# Substitutions in a minibinder against a nucleotidyltransferase domain-containing protein

The target is a nucleotidyltransferase domain-containing protein from the Terrabacteria group.

Target sequence: MDLRQNVIESIRTLAKRNGVCKVILFGSRARGDNSARSDIDFAASGGNVAKFALDVDEETPALLSYDVVDLDRPVRQELIQDIRRDGVVLFEQQKA

Starting binder sequence: SIAANRLRKAARILNQAGKDLAAEIERDNGPKAPELLARVERLLSLVESAEAALARGLSDEEAKRLFSELRETYVDILRRYEEDREEARRAQ

Co-folded model of the target and the binder:
């Protein structure tokens, strides 16, 4: 996994703020075969994933590109397979 | 540019989130559903305007302004919807 600690901490804070139950890092950053400028891919479920995605893009260090896949919506099978194969859970909480 | 990419992502996210929120408001059918649905339609119209601006090309400042406007519009609808649901509960 190739993700800076300050990014991980920001993701956890933003997930809590938005009631998100689970955040998974996937793709090249999770595998560790990324370049320094590779996109950072998150999958999230629970709470307000849309607002979480907006907050991530606005409040996380700006030099990198972030994508958030909403697991509460239909997701392409190849994307599901990538998440299952490579995914690293960054944050998880029970719905209150 | 970074600002344009953020706006493009926000437009995509809020297009879907706006439609999802409209469906939820319709199912809930609370006292202010027509007003809330009209606000969602305004959000979706703003998404279309942002997409058009992206297609023409825009400055970083314009992209940041549109991003803020989209975000604030969506958050305002969420707040009003929560208030409507809370008010409906008290009336029961």

Every structure and binding outcome described here is a computational prediction, not a measurement.

## Round 1: A10E+R71M

Binder A10, in helix 1, grazes target L54. Binder R71, in helix 3, forms salt bridges with target D55 and E58, despite lying near the positive K51. Following A10E+R71M, the binder is predicted to bind much less tightly than the starting design.

The variant cannot be placed on the target with confidence. Methionine cannot form the salt bridges, and glutamate brings a charge beside a hydrophobic leucine, so either could be responsible. The starting design remains the current lead.

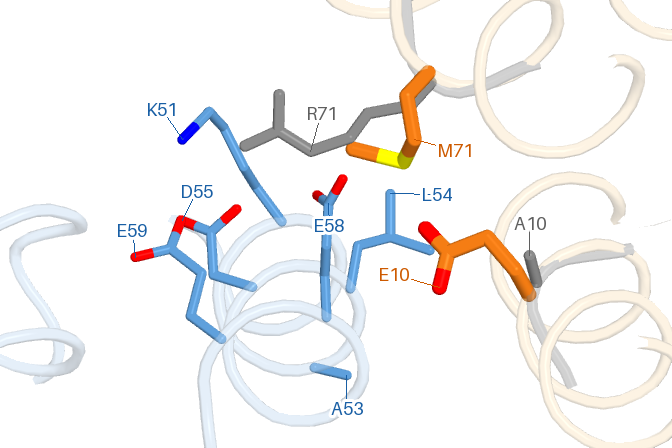
A10E+R71M laid onto the lead's pose near target K51, L54, D55 and E58, with old side chains gray, new ones orange and target residues blue. Here and below, any dashes link polar atoms that lie close in one sampled model; only those that persist from model to model count as bonds in the text.

## Round 2: I2L

Binder I2, at the start of helix 1, has no lasting contact with the target. Relative to the current lead, I2L gives an equivalent predicted binder.

Leucine makes no lasting contact either, which probably explains the result. The lead keeps I2.

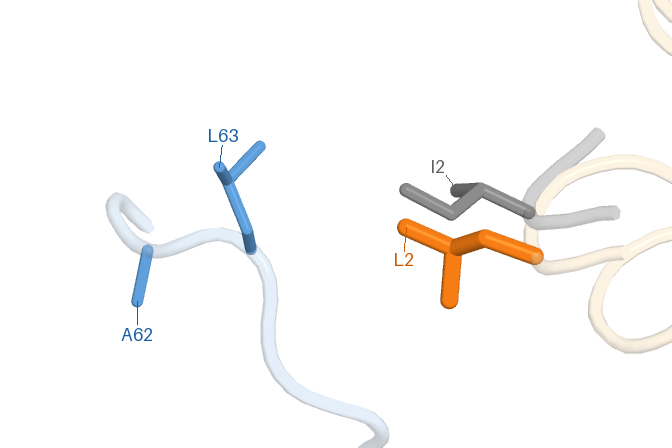
I2L near target A62 and L63.

## Round 3: I2V+I13P+R71K

Binder I2 is free of the target, I13 rests against target A50, and R71 pairs with target D55 and E58. In the predictions, I2V+I13P+R71K appears to compromise binding severely.

V2 stays free, while K71 retains the salt bridges and leans on target L54 and E58. P13 loses A50. Proline lacks the backbone NH that a helix needs, making it the likeliest culprit, though it is not tested alone. The lead is unchanged.

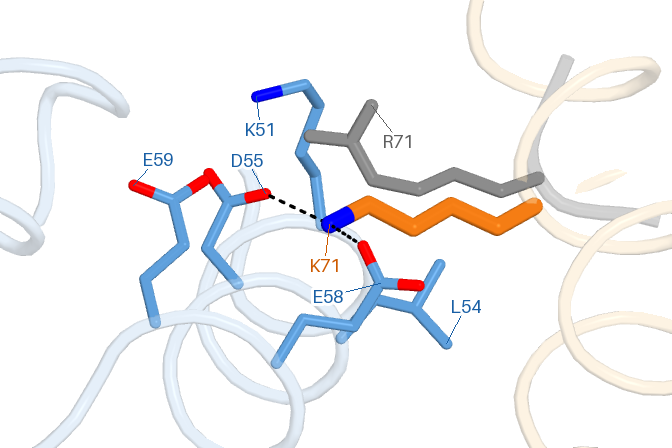
R71K among target K51, L54, D55 and E58.

## Round 4: K9R

Binder K9, in helix 1, forms a salt bridge with target D57 and a hydrogen bond to the backbone of target Y66. Following K9R, the binder is expected to bind about as tightly as the current lead.

Arginine reproduces both interactions, suggesting that either long, positive side chain can do this job. K9 stays.

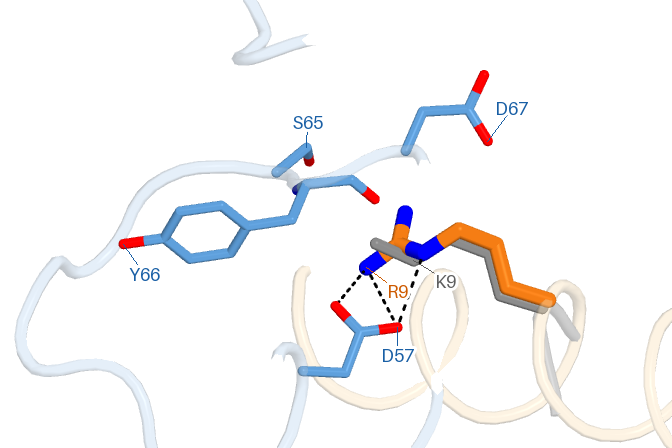
K9R beside target D57, S65, Y66 and D67.

## Round 5: R12W

Binder R12, in helix 1, only brushes target D67. Compared with the current lead, R12W makes the binder neither better nor poorer in the models.

Tryptophan finds no stable partner, and in this pose there seems to be little to lose. R12 is retained.

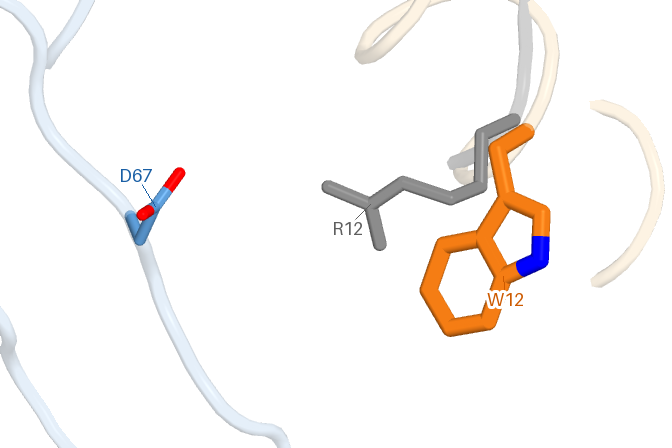
R12W near target D67.

## Round 6: E69A

Binder E69 lies in helix 3 and does not engage the target. Computationally, E69A appears to be neutral.

Alanine also stays clear of the target and suits a helix, so it probably disturbs little. It is not carried forward.

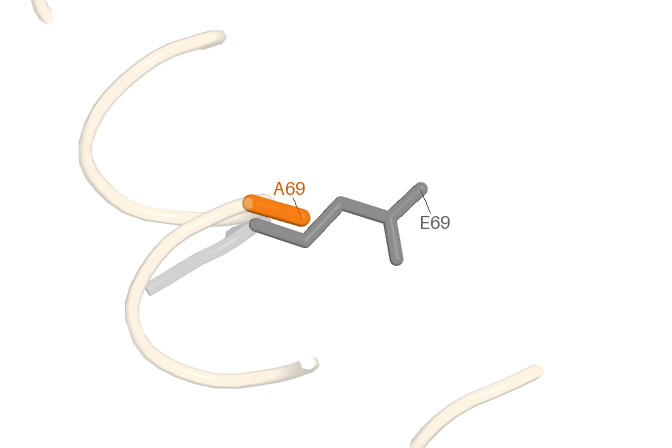
E69A, with no target residue close enough to be drawn.

## Round 7: Y74R

Binder Y74, in helix 3, hydrogen-bonds to target N48. Following Y74R, the binder is predicted to hold the target far less tightly.

No reliable binding arrangement emerges. Arginine can donate hydrogen bonds, but it replaces a flat ring with a flexible chain and adds positive charge near target K51. Losing the ring, gaining the charge or both may matter. Y74 stays.

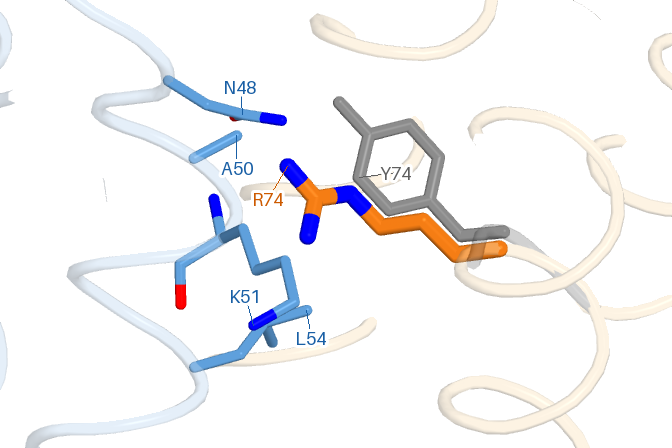
Y74R laid onto the lead's pose near target N48, A50, K51 and L54.

## Round 8: I2L+K9L+A17S

All these binder positions lie in helix 1. I2 is out of contact, K9 bonds to target D57 and the Y66 backbone, and A17 grazes target A50. Relative to the current lead, I2L+K9L+A17S gives a better predicted binder.

L2 now lies against target L63, L64 and S65. L9 trades the lysine's polar bonds for close contact with target Y66 and D67, while S17 still just skims A50. Elsewhere, binder N5 gains a hydrogen bond to target S65, binder R6 meets target Y66, and binder F67 shifts from target E58 to L54.

Helix 1 seems to seat more fully along the target's loop and adjoining strand. Since I2L alone was neutral, its new contacts probably depend on the accompanying changes, and no single substitution can take the credit. This variant becomes the lead.

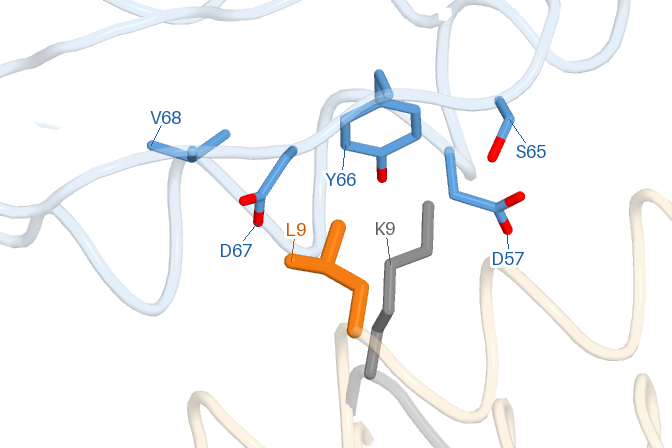
K9L beside target D57, Y66, D67 and V68.

## Round 9: R6K

Binder R6, in helix 1, lies against target D57 and Y66, forms a salt bridge with D57 and hydrogen-bonds to the backbone of target P61. In the models, R6K appears to be neutral.

Lysine loses the backbone bond but preserves the rest, suggesting that reach and positive charge are the main requirements. The lead keeps R6.

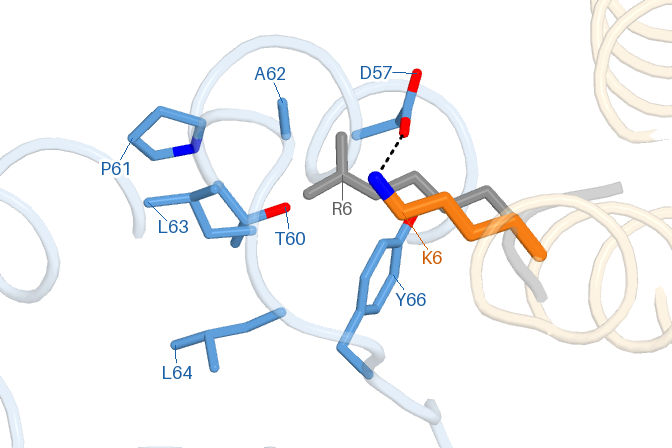
R6K among target D57, P61, L64 and Y66.

## Round 10: Q16N+L78I

Binder Q16, in helix 1, rests against target R73. Binder L78, in helix 3, lightly touches target N48 and K51. Following Q16N+L78I, predicted binding is much weaker than the lead's.

N16 keeps R73 and adds a hydrogen bond involving the backbone, while I78 brushes only N48. Farther away, binder L2 loses target S65, and binder R6 and L9 lose target Y66. Asparagine and isoleucine are both less helix-friendly than the residues they replace and might shift the binder, but the local contacts do not explain so large a drop. Neither is kept.

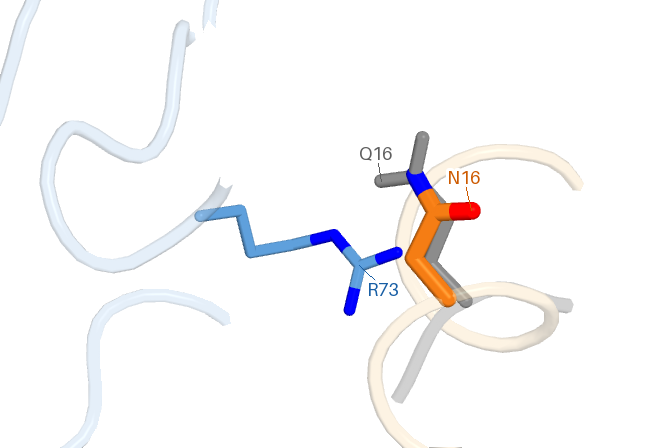
Q16N beside target R73.

## Round 11: L9K

Binder L9 sits against target Y66 and D67, and this substitution restores the original lysine. Relative to the current lead, L9K is predicted to give an equivalent binder.

K9 recovers its bonds to target D57 and the Y66 backbone, and binder F67 regains target E58. Meanwhile, binder L2 loses target L64 and S65, and binder N5 loses its bond to S65. These exchanges may balance, so leucine at position 9 is unlikely to explain round 8 by itself. L9 stays.

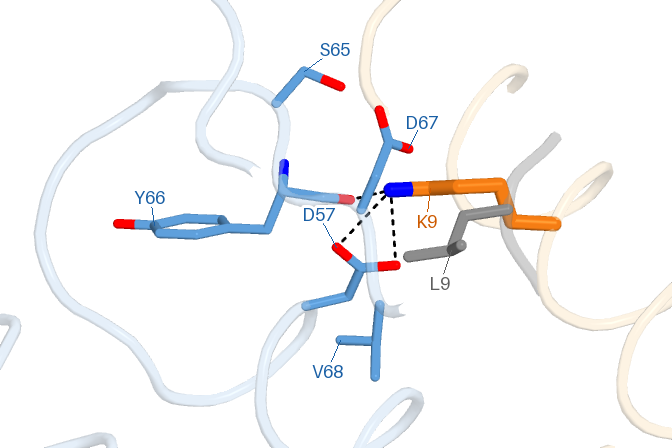
L9K beside target D57, S65, Y66 and D67.

## Round 12: I13L+K32N

Binder I13 contacts target A50, whereas binder K32 sits in a loop with no lasting target contact. In the predictions, I13L+K32N appears to boost binding.

L13 still meets A50, N32 remains off the interface, and binder Y74 gives up a contact with A50. These contacts do not account for the gain. Leucine might fit the helix or the surface better, or asparagine might suit the loop. Both enter the new lead.

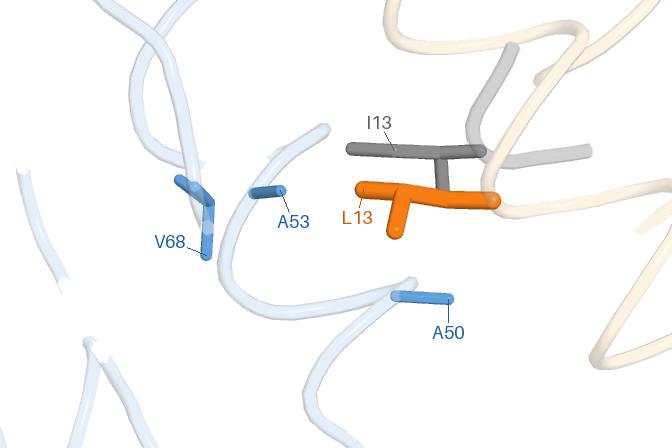
I13L facing target A50, A53 and V68.

## Round 13: A53S

Binder A53, in helix 2, makes no persistent contact with the target. Following A53S, the binder is expected to bind about as tightly as the current lead.

Serine is likewise out of contact, so its added hydroxyl presumably has little bearing on the interface. The lead is unchanged.

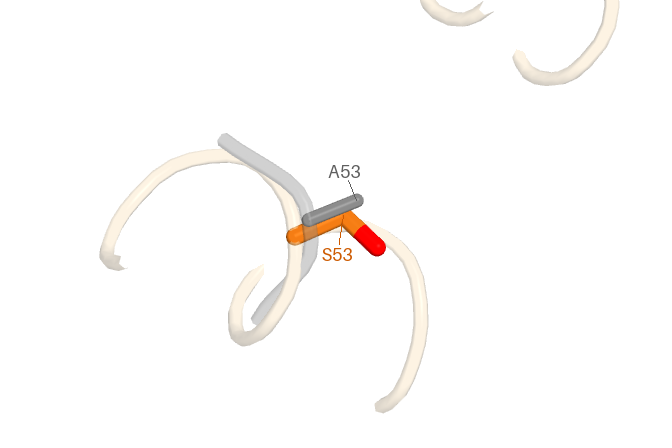
Binder substitution A53S, with no target residue close enough to be drawn.

## Round 14: L13Y

Binder L13 nestles against target A50. Relative to the current lead, L13Y makes a far poorer predicted binder.

Tyrosine reaches target A53 and V68 instead and hydrogen-bonds to the V68 backbone. However, binder R6 loses its salt bridge with target D57, and both R6 and L9 lose target Y66. The larger ring probably pushes helix 1 out of position, showing how new local contacts can come at the expense of neighboring ones. L13 stays.

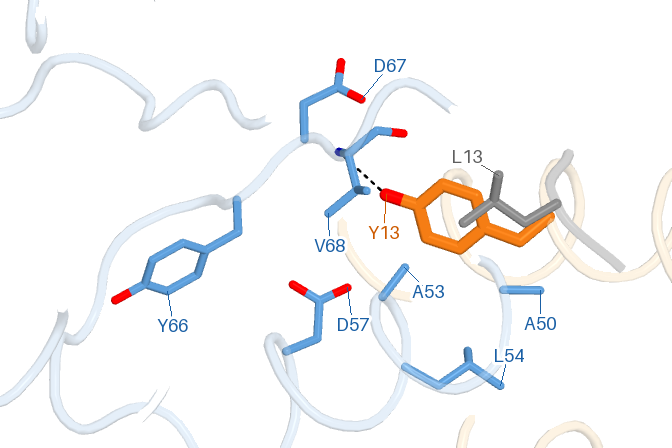
L13Y near target A50, A53, Y66 and V68.

## Round 15: L9P

Binder L9 lies along target Y66 and D67. Computationally, L9P appears to compromise binding heavily.

Proline holds no contact with the target. Binder L2 loses target S65, and binder R6 loses target Y66 and its bond to the L64 backbone. In helix 3, Y74 picks up target A50 and L54, and L78 picks up target K51, without making up the loss. Lysine, arginine and leucine are all tolerated at position 9, so a distorted helix is the likely problem. L9 is retained.

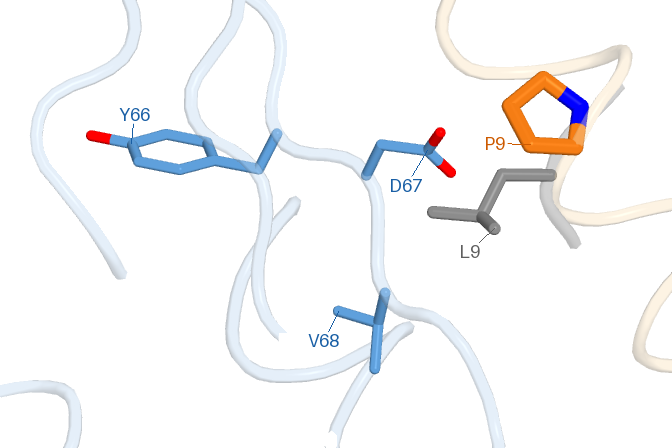
L9P near target Y66, D67 and V68.

## Round 16: L2A

Binder L2 touches target L64 and S65 in the current lead. Following L2A, the binder is predicted to bind more tightly.

A2 fits against target L63 and L64. Binder N5 now rests on target S65, while binder R6 gains contact with target T60 and exchanges some packing against D57 for a hydrogen bond to its backbone. The smaller side chain may let the helix tip settle closer to the target loop. A2 is carried into the new lead.

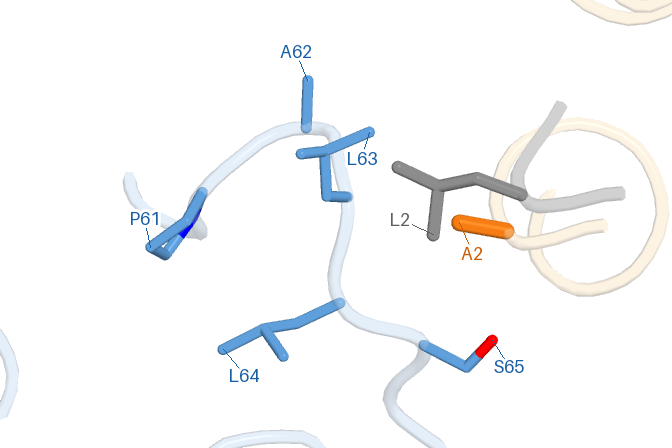
L2A beside the target loop from P61 to S65.

## Round 17: A2P

Binder A2 sits against target L63 and L64. Relative to the current lead, A2P gives an equivalent binder in the models.

Proline keeps the same contacts. It is compact, and a helix's first turn does not need its missing backbone NH, which probably explains the contrast with position 9. The lead keeps A2.

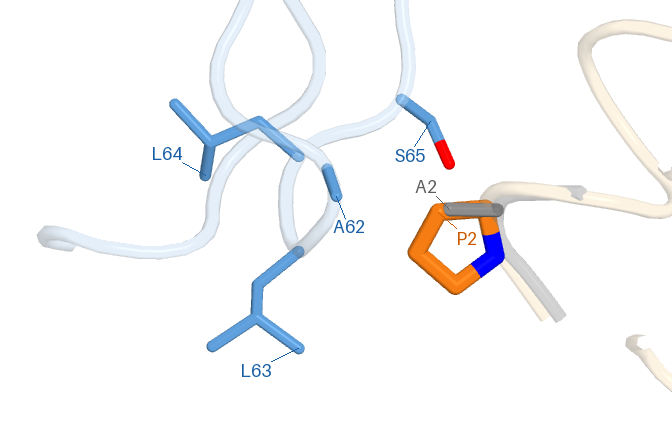
A2P beside target A62, L63, L64 and S65.

## Round 18: R12L+Y74A+L78H

Binder R12 now forms a salt bridge with target D67 and a hydrogen bond to the target V68 backbone. Binder Y74 bonds to target N48 and leans on K51, while binder L78 skims N48. In the predictions, R12L+Y74A+L78H appears to compromise binding greatly.

The models give no dependable placement on the target. Leucine cannot supply R12's polar bonds, alanine removes the tyrosine's ring and hydroxyl, and histidine makes position 78 more polar. Losing Y74 is a plausible cause given round 7, but the effects cannot be separated. None is kept.

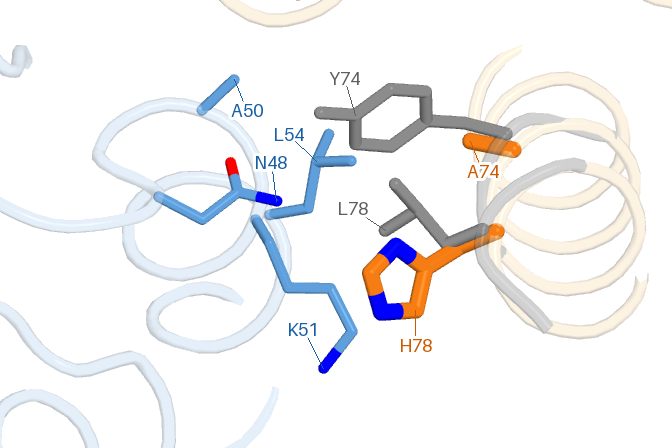
Y74A+L78H laid onto the lead's pose near target N48, A50, K51 and L54.

## The final design

The best design is the lead from round 16, which differs from the start by I2A+K9L+I13L+A17S+K32N. It is predicted to bind far better than the starting design, with a confidently modelled interface.

Final binder sequence: SAAANRLRLAARLLNQSGKDLAAEIERDNGPNAPELLARVERLLSLVESAEAALARGLSDEEAKRLFSELRETYVDILRRYEEDREEARRAQ

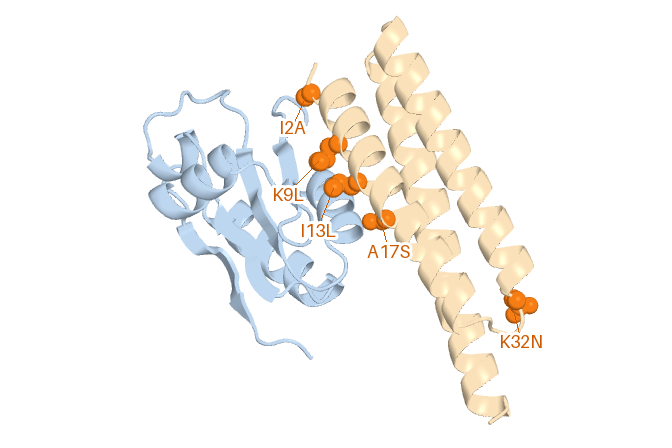
The final complex, with the target pale blue, the binder pale orange and side chains that differ from the start shown as orange spheres.

## What this target wants from a binder

Along binder helix 1, the predictions favor a compact residue at position 2, alanine or proline, against target L63 and L64. Position 6 suits a long, positive side chain that reaches target D57 and Y66. Position 9 accepts leucine against target Y66 and D67, or lysine or arginine paired with D57. Position 13 favors a medium aliphatic side chain against target A50.

Polar contacts flank these positions: binder N5 with target S65, R12 with target D67, and Q16 and D20 with target R73. Binder L14 and F67 cover target L54, and V75 meets target K51. The final model supports these pairings, though no substitution isolates their value in that pose.

On helix 3, the predictions favor keeping Y74 against target N48 and K51. A positive residue at position 71 complements target D55 and E58, although its importance is inferred from contacts and combined substitutions.

The predictions argue against proline inside helix 1, a bulky ring at position 13, replacing Y74, and the Q16N+L78I pair. Overall, they favor side chains that let helix 1 lie snugly along the target while helix 3 keeps its polar anchors.